The target is the cellobiose-specific IIB component of a Clostridiaceae phosphotransferase system, the machinery that couples sugar uptake to phosphorylation.

Target sequence: MINIVLFCSTGLSTTLLVKKMEQAAKKKDLMIQVASYPESAMKKYIKEADVVLVGPQVRHALLEIKEVCDAHKVPLEAISTRDYGSMDGEKILSQALRLFSLHHPVEVSEDLQ

The site spans the target's N-terminus, the adjoining strands, a helix end with its following loop, and part of the C-terminal region. The binder is an antibody Fv, with its heavy and light chains each numbered sequentially.

Starting design: VH: EVQLVQSGAEVKKPGESLKISCKGSGYDSGLRAIGWVRQMPGKGLEWMGIIYLGIGIKRYSPSFQGQVTISADKSITTAYLQWSSLKASDTAMYYCARASLSYGGAYEYWGQGTLVTVSS VL: DIVMTQTPLSSPVTLGQPASISCRSSQSLLSIRGENLLSWLQQRPGQPPRLLIYKASNRASGVPDRFSGSGAGTDFTLKISRVEAEDVGVYYCMQSVTLIFTFGGGTKVEIK

Modelled complex:
Amino acid sequence: MINIVLFCSTGLSTTLLVKKMEQAAKKKDLMIQVASYPESAMKKYIKEADVVLVGPQVRHALLEIKEVCDAHKVPLEAISTRDYGSMDGEKILSQALRLFSLHHPVEVSEDLQ
Amino acid sequence: EVQLVQSGAEVKKPGESLKISCKGSGYDSGLRAIGWVRQMPGKGLEWMGIIYLGIGIKRYSPSFQGQVTISADKSITTAYLQWSSLKASDTAMYYCARASLSYGGAYEYWGQGTLVTVSS
Amino acid sequence: DIVMTQTPLSSPVTLGQPASISCRSSQSLLSIRGENLLSWLQQRPGQPPRLLIYKASNRASGVPDRFSGSGAGTDFTLKISRVEAEDVGVYYCMQSVTLIFTFGGGTKVEIK
């Protein structure tokens, strides 16, 4: 499974955004899991993540999250205010998968036939 | 009903190449994520690697990295396992299996197996 | 890689009696969703493997209710409440929490 962890400011965004990302993954037969946590849980859940996305409301902690991600070699990106505000689950999932593909070593994507 | 149908048994000599296939058929024939599993005579299951078709990546067990090539052709719902140069130690049964997202990545469907015999 | 250790290696049982198989992992199989991504496979003699249990405790379609899975984290158990002749074979645990899957070494169940 590809483990996608979101750090968002509230638990309500976990239900909606995560659900939309999971629906997009199911529609495309993608072997992924998505979960959202408060940034206070970062040391626990960054270890479990293949990629990390950060919500716009958590940007105040971005440097701290980046330090922990770098220590575990986990790629990190911020979600745009536009994509987060629209709850664009497909676009945010695509962002996570692109980030994963660019930063995970050895396994080059060569067979999409 | 989903089926994974593998290519027939192979008898080969050391140094020969080989490509075996795993074709999805039935109602829900999409490949999704196809893993390859080796079972040497009288031994347990060994995970060789997987191709995640939806995200377009592969992962190999460290023991098989560089030893085999996993590939797929989505247009004919077929996955492949390939050797460039077979060894006698490659004699085994080879299974393909399809991972299920709703089952948390468990292998829900299995091919019938392809017996590969490599002898001088 | 996550190492999966099964005990016992062999489990001879009397027909109609229970069997219990243990699987231990070198690290937690609890996913970021809070699910234990541990499955159990059955391989009857001369047949391909068959899925019995997924997510530690859920029976796959067509699997009899005499098969049950339990456990969490690093310790998991497969139980057969009343072993039948058709249950002879080798049972494997497998983790799918990471991108690289790993099998346990297998447990042979046989009628004594």

All structures and outcomes here come from computational prediction of the interface, not from measurement. Binder residues are labelled heavy or light; residues without a chain label belong to the target.

## Step 1: light L37D

Light Leu37, in CDR-L1, only grazes target Met1 and Gln33. Taken on its own, L37D appears to disfavor predicted binding. Light Asp37 hydrogen-bonds to Gln33, but light Glu35 loses its own bond to that residue. The swap probably just trades polar partners while crowding like charges, and the starting design remains the incumbent.

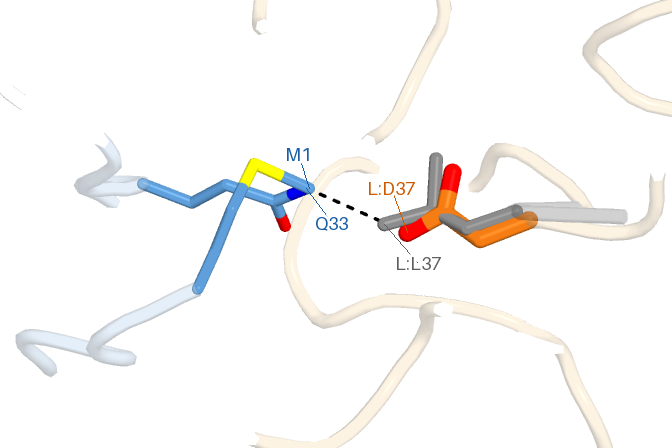
Light L37D, with the old side chain in gray, the new one in orange, and target Met1 and Gln33 in blue. Only one of the repeated predictions is pictured each time, with dashes for its possible hydrogen bonds; the discussion ignores those that don't recur across predictions.

## Step 2: heavy G54Y/light R33I

Heavy Gly54, in CDR-H2, hardly reaches target Lys28 and Leu30. Light Arg33, in CDR-L1, forms a salt bridge with Glu22, lies against Gln33 and hydrogen-bonds to the Val34 backbone. In terms of predicted binding, the pair improves on the incumbent and is carried forward.

Heavy Tyr54 rests against Lys28, while light Ile33 keeps only the Gln33 contact. CDR-H2 picks up Ser109 and Leu112, and light Ser96 gains a backbone hydrogen bond with Met1, though some packing at Met1 and Ile2 is lost. The new contacts may outweigh the arginine's polar bonds, but neither swap can be credited alone.

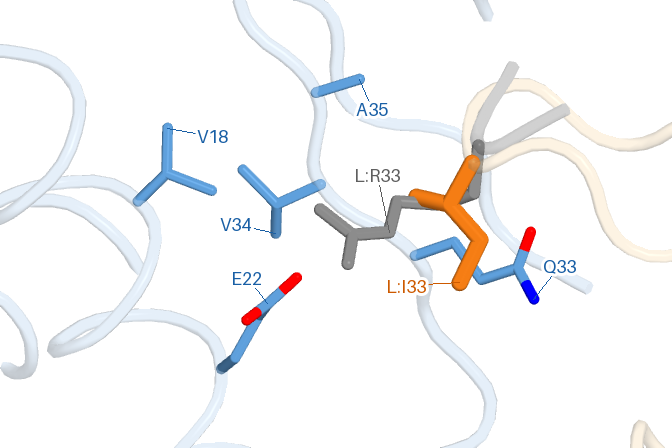
Light R33I beside target Glu22, Gln33 and Val34.

## Step 3: heavy Y52W/L101Y

Heavy Tyr52, in CDR-H2, sits against target Met31. Heavy Leu101, in CDR-H3, touches Met1, Lys26, Asp29, Leu30 and Met31. The computed call is weakened binding, so the incumbent stays.

Heavy Trp52 still meets Met31, whereas heavy Tyr101 reaches Ala25 and leaves both methionines. Light Val97 also loses its backbone hydrogen bond to Asn3. One or both larger rings may fit this surface poorly.

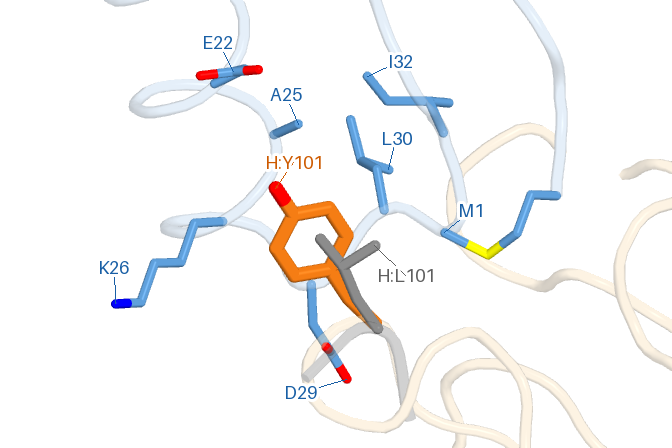
Heavy L101Y among target Met1, Ala25, Lys26, Asp29 and Leu30.

## Step 4: light I32M/S96R

Light Ile32, in CDR-L1, covers target Asn3, Val5, Gln33, Val34 and Ala35. Light Ser96, in CDR-L3, bonds backbone to backbone with Met1. For this variant, we'd expect binding to be far weaker than the incumbent's, and it is dropped.

Light Met32 keeps the strand contacts and adds Ile4, but light Arg96 merely brushes Met1 and Met31. CDR-L3 loses its backbone bonds to Met1 and Asn3 and its packing with Ile2. A bulky arginine could be dislodging that loop, although this step does not separate the swaps.

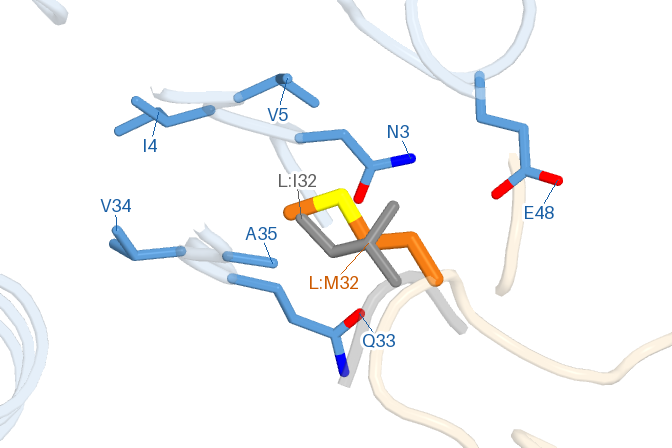
Light I32M against target Asn3, Ile4, Val5 and Gln33 to Ala35.

## Step 5: light S31T

Light Ser31, in CDR-L1, hydrogen-bonds to target Gln33. The S31T variant's modelled grip is looser than the incumbent's, so serine stays.

Light Thr31 keeps the bond and adds packing against Gln33. Elsewhere, contacts around Met1 and Ile2 rearrange, heavy Ile55 leaves Leu97, and heavy Ala99 leaves Met31. The extra methyl group may shift how the Fv sits, at a cost greater than the local gain.

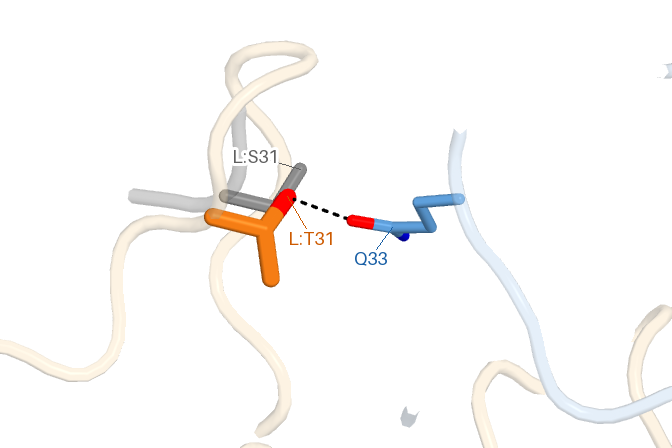
Light S31T next to target Gln33.

## Step 6: light T98L

Light Thr98, in CDR-L3, makes a backbone hydrogen bond with target Met1. By itself, T98L is predicted to disfavor binding and is not kept. Light Leu98 makes the same bond and adds no packing, while heavy Lys58 loses touch with Ser109. The contacts do not clearly explain the decline.

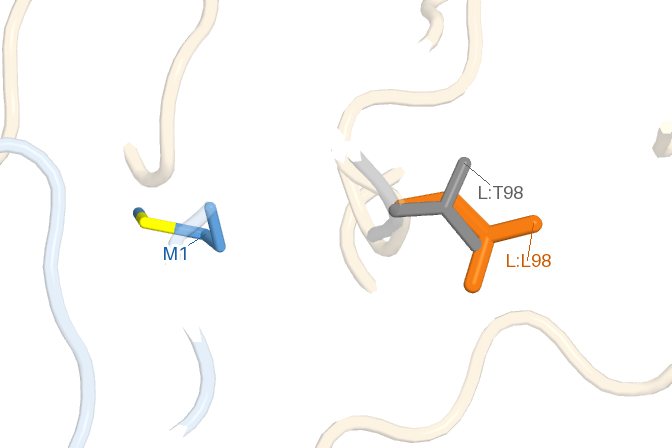
Light T98L beside target Met1.

## Step 7: heavy Y52M

Heavy Tyr52 lies against target Met31. For computed binding, Y52M is an improvement and becomes the incumbent.

Heavy Met52 touches Ile2 as well as Met31, and heavy Ala33 joins it at Met31, though light Leu99 leaves Asp50. A slim, flexible chain probably settles into this nonpolar patch more readily than a tyrosine or tryptophan ring.

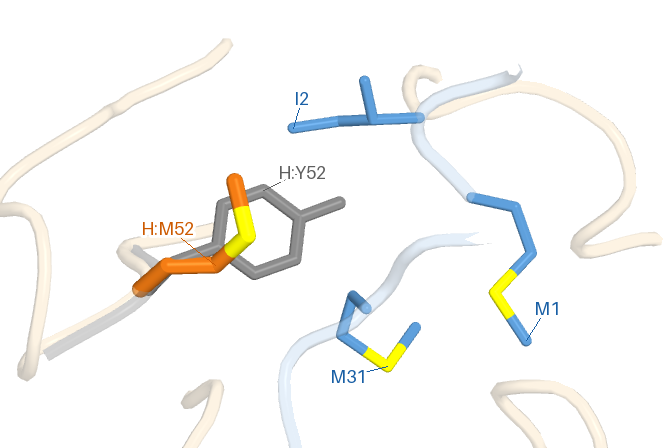
Heavy Y52M with target Met1, Ile2 and Met31.

## Step 8: light I32F/I33G

Light Ile32 spans the target strands, reaches Glu48 and has a backbone hydrogen bond to Tyr37, while light Ile33 leans on Gln33. The prediction is weakened binding relative to the incumbent, and neither swap is kept.

Light Phe32 retains the strand packing, loses Glu48 and switches its backbone bond to Gln33, which light Gly33 scarcely contacts. The hydrogen bonds from light Ser31 and light Glu35 to Gln33 disappear, as does that from light Val97 to Asn3. A large ring beside a flexible glycine may distort the loop.

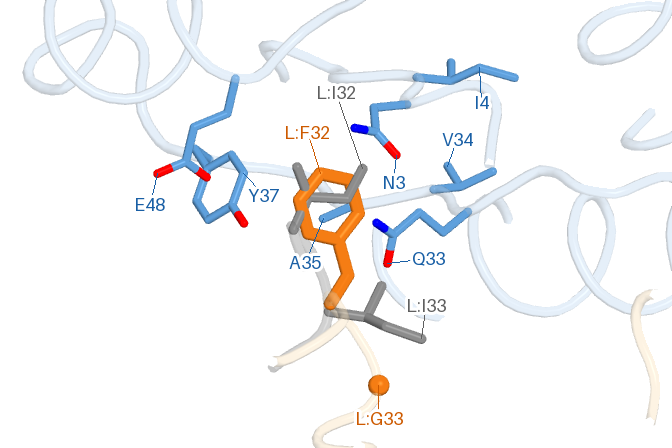
Light I32F/I33G near target Asn3, Gln33, Tyr37 and Glu48.

## Step 9: light I32L

This swap changes only the branching of light Ile32, which lies across the target strands. We'd expect I32L to bind more weakly than the incumbent, so isoleucine stays.

Light Leu32 adds a backbone bond to Gln33 but gives up Val34 and Glu48, and the heavy chain loses some packing at Leu30 and Met31. Since hydrophobicity hardly changes, isoleucine's shape seems to matter, consistent with the methionine and phenylalanine variants.

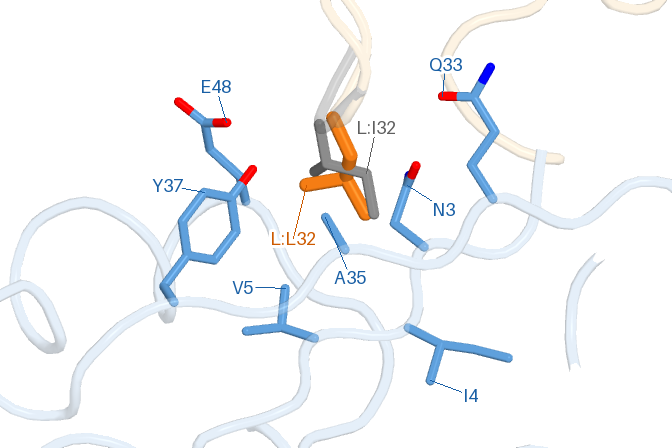
Light I32L with target Asn3, Val5, Gln33, Ala35 and Tyr37.

## Step 10: heavy L101V/light L37I

In the incumbent, heavy Leu101 contacts target Met1, Asp29 and Leu30, with a backbone hydrogen bond to Asp29. Light Leu37 rests on Met1. The variant's predicted grip is much looser, and the pair is discarded.

Heavy Val101 touches Asp29, Leu30 and Met31 but lacks the bond, and light Ile37 only skims Gln33. Neither packs against Met1. Other residues close in on Met31, while heavy Met52 leaves Ile2 and light Glu35 releases Gln33. Uncovering Met1 is a plausible cost, though each swap's share is unknown.

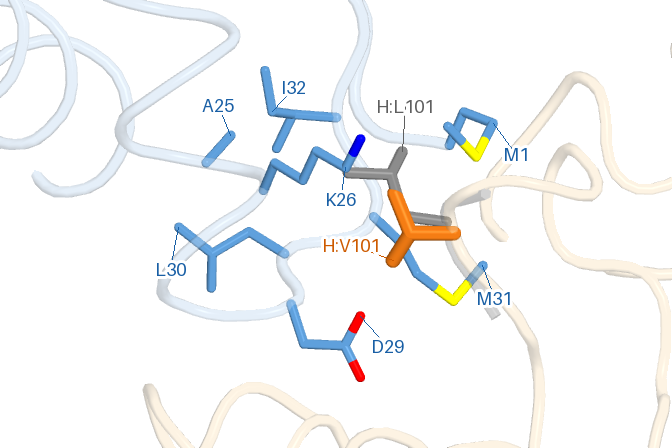
Heavy L101V among target Met1, Asp29, Leu30 and Met31.

## Step 11: heavy G105K

Heavy Gly105, in CDR-H3, makes only glancing contact with target Met1 and Met31. Taken alone, G105K appears to disfavor computed binding strongly, and glycine stays.

Heavy Lys105 finds no stable partner, while the light chain gains packing at both methionines. These contacts do not account for the drop. The loop may need glycine's backbone freedom, or lack room for a long, charged side chain.

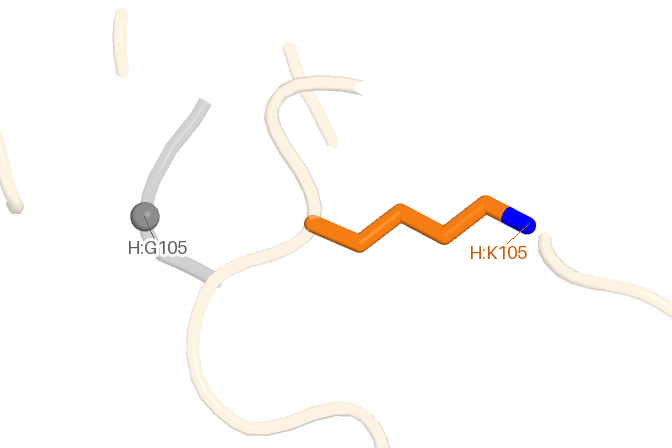
Heavy G105K, with the old binder laid onto the new pose and no target residue near enough to draw.

## Step 12: heavy R32Y/light I33V

Heavy Arg32, in CDR-H1, forms a salt bridge with target Asp29, and light Ile33 touches Gln33. In predicted binding, the pair is neither a gain nor a loss, so the incumbent stands.

Heavy Tyr32 lies against Lys28 and Asp29, light Val33 keeps Gln33, and heavy Tyr54 leaves Leu30. Packing may be able to stand in for the salt bridge.

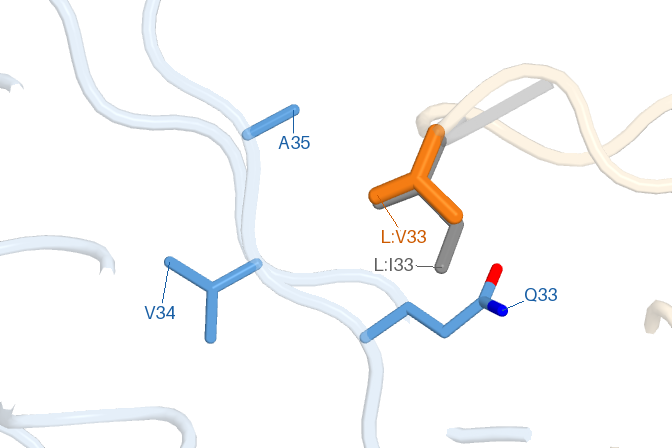
Light I33V beside target Gln33, Val34 and Ala35.

## Step 13: heavy G56I/light F101L

Heavy Gly56, in CDR-H2, brushes the target's tail around Glu107 to Ser109 and Leu112. Light Phe101, in CDR-L3, grazes Met1 and Met31. The computed call is essentially unchanged binding, and the pair is not adopted.

Neither new side chain holds a lasting contact. Heavy Leu101 trades packing at Asp29 for Lys26, and heavy Ile57 leaves Phe100. Both swapped positions seem to contribute little directly here.

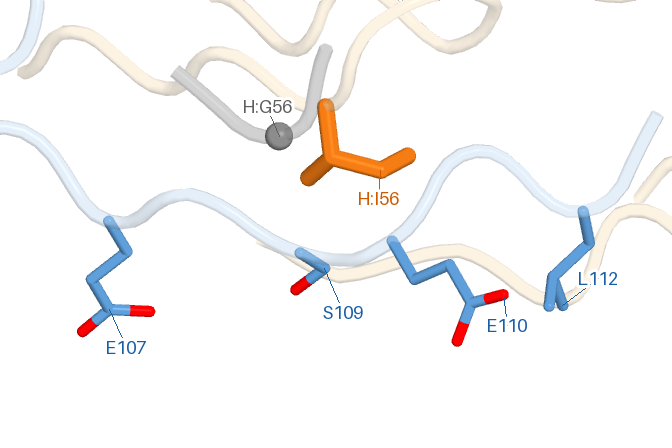
Heavy G56I near target Glu107, Ser109, Glu110 and Leu112.

## Step 14: heavy L53V/G104Y

Heavy Leu53, in CDR-H2, just reaches target Leu112, and heavy Gly104, in CDR-H3, just reaches Met1. We'd expect this variant to bind on par with the incumbent, which is retained.

Heavy Val53 has no consistent contact, and heavy Tyr104 only skims Met1 and Gln33. Packing gained elsewhere at Lys26 and Met31 may offset what is lost at Lys28, Leu30 and Met1.

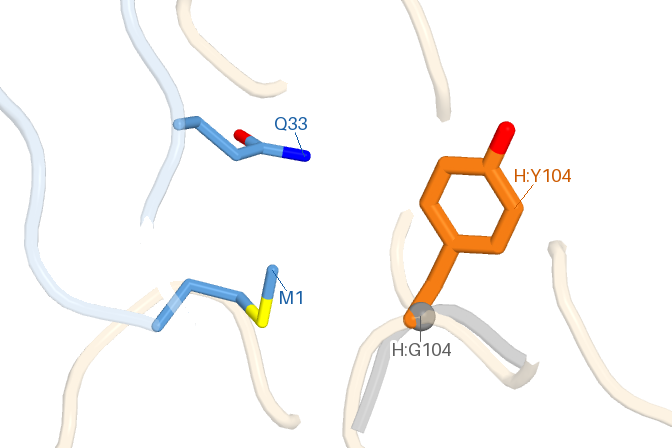
Heavy G104Y with target Met1 and Gln33.

## Step 15: heavy Y54E/R59L

In CDR-H2, heavy Tyr54 hydrogen-bonds to target Lys28 and lies against it and Leu30. Heavy Arg59 sits at the fringe of Phe100 and His104 to Val106. The variant's modelled grip is tighter than the incumbent's, and both swaps are kept.

Heavy Glu54 rests against Lys28, and heavy Leu59 packs with Val106. Heavy Leu101 regains Lys26, and light Leu99 regains Asp50. Leucine plausibly suits the nonpolar valine, and glutamate may benefit from the lysine's charge, although no salt bridge appears. Either swap or both could be responsible.

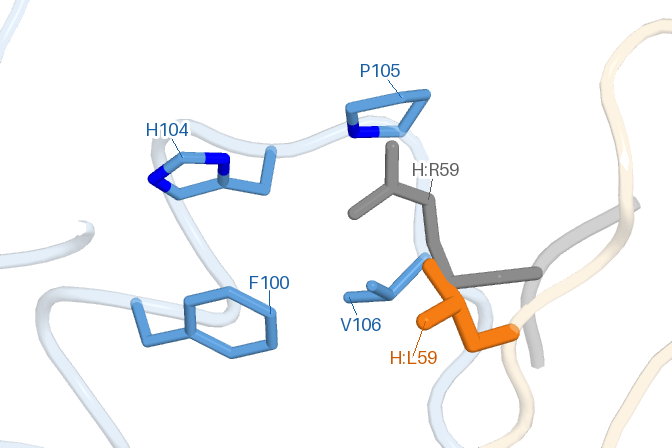
Heavy R59L beside target Phe100, His104, Pro105 and Val106.

## The best design and what the target wants

The best design carries heavy Y52M/G54E/R59L and light R33I. It is predicted to bind far better than the start, and its interface is modelled with confidence.

Final design: VH: EVQLVQSGAEVKKPGESLKISCKGSGYDSGLRAIGWVRQMPGKGLEWMGIIMLEIGIKLYSPSFQGQVTISADKSITTAYLQWSSLKASDTAMYYCARASLSYGGAYEYWGQGTLVTVSS VL: DIVMTQTPLSSPVTLGQPASISCRSSQSLLSIIGENLLSWLQQRPGQPPRLLIYKASNRASGVPDRFSGSGAGTDFTLKISRVEAEDVGVYYCMQSVTLIFTFGGGTKVEIK

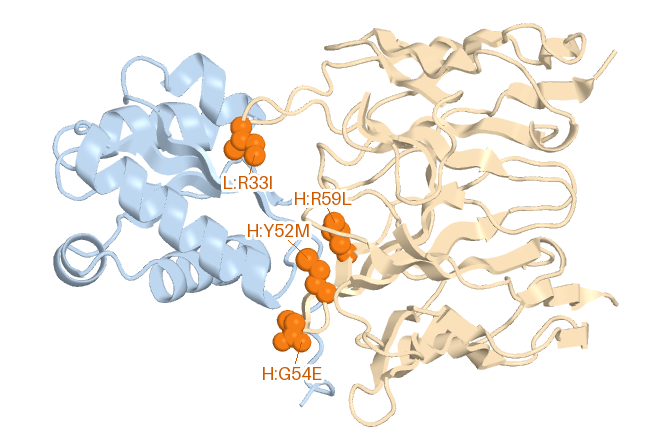
The final complex, with the target in pale blue, the binder in pale orange and side chains that differ from the start as orange spheres.

The predictions favor closely fitted, non-aromatic hydrophobic side chains at the center of the site: light Ile32 across the strands, heavy Met52 on Met31, heavy Leu101 between Met1 and the Ala25 to Met31 stretch, and light Leu37 on Met1. Around them, light Ser31 and light Glu35 hydrogen-bond to Gln33, and the backbone of light residues 96 to 98 holds Met1 and Asn3. CDR-H2 follows the target's tail, with backbone bonds to Glu107 and Ser109 and a salt bridge from heavy Lys58 to Glu107.

On the evidence of paired swaps only, the predictions also favor isoleucine or valine at light 33, and glutamate at heavy 54 together with leucine at heavy 59. They tolerate the changes tried at heavy 32, 53, 56 and 104 and light 101.

They disfavor lysine at heavy 105 strongly, and also aspartate at light 37, threonine at light 31 and leucine at light 32 or 98. Pairs that replace heavy Leu101 or light Ile32 fare poorly too, especially heavy L101V/light L37I and light I32M/S96R. Around the target's N-terminus and strands, even conservative swaps can cost predicted binding.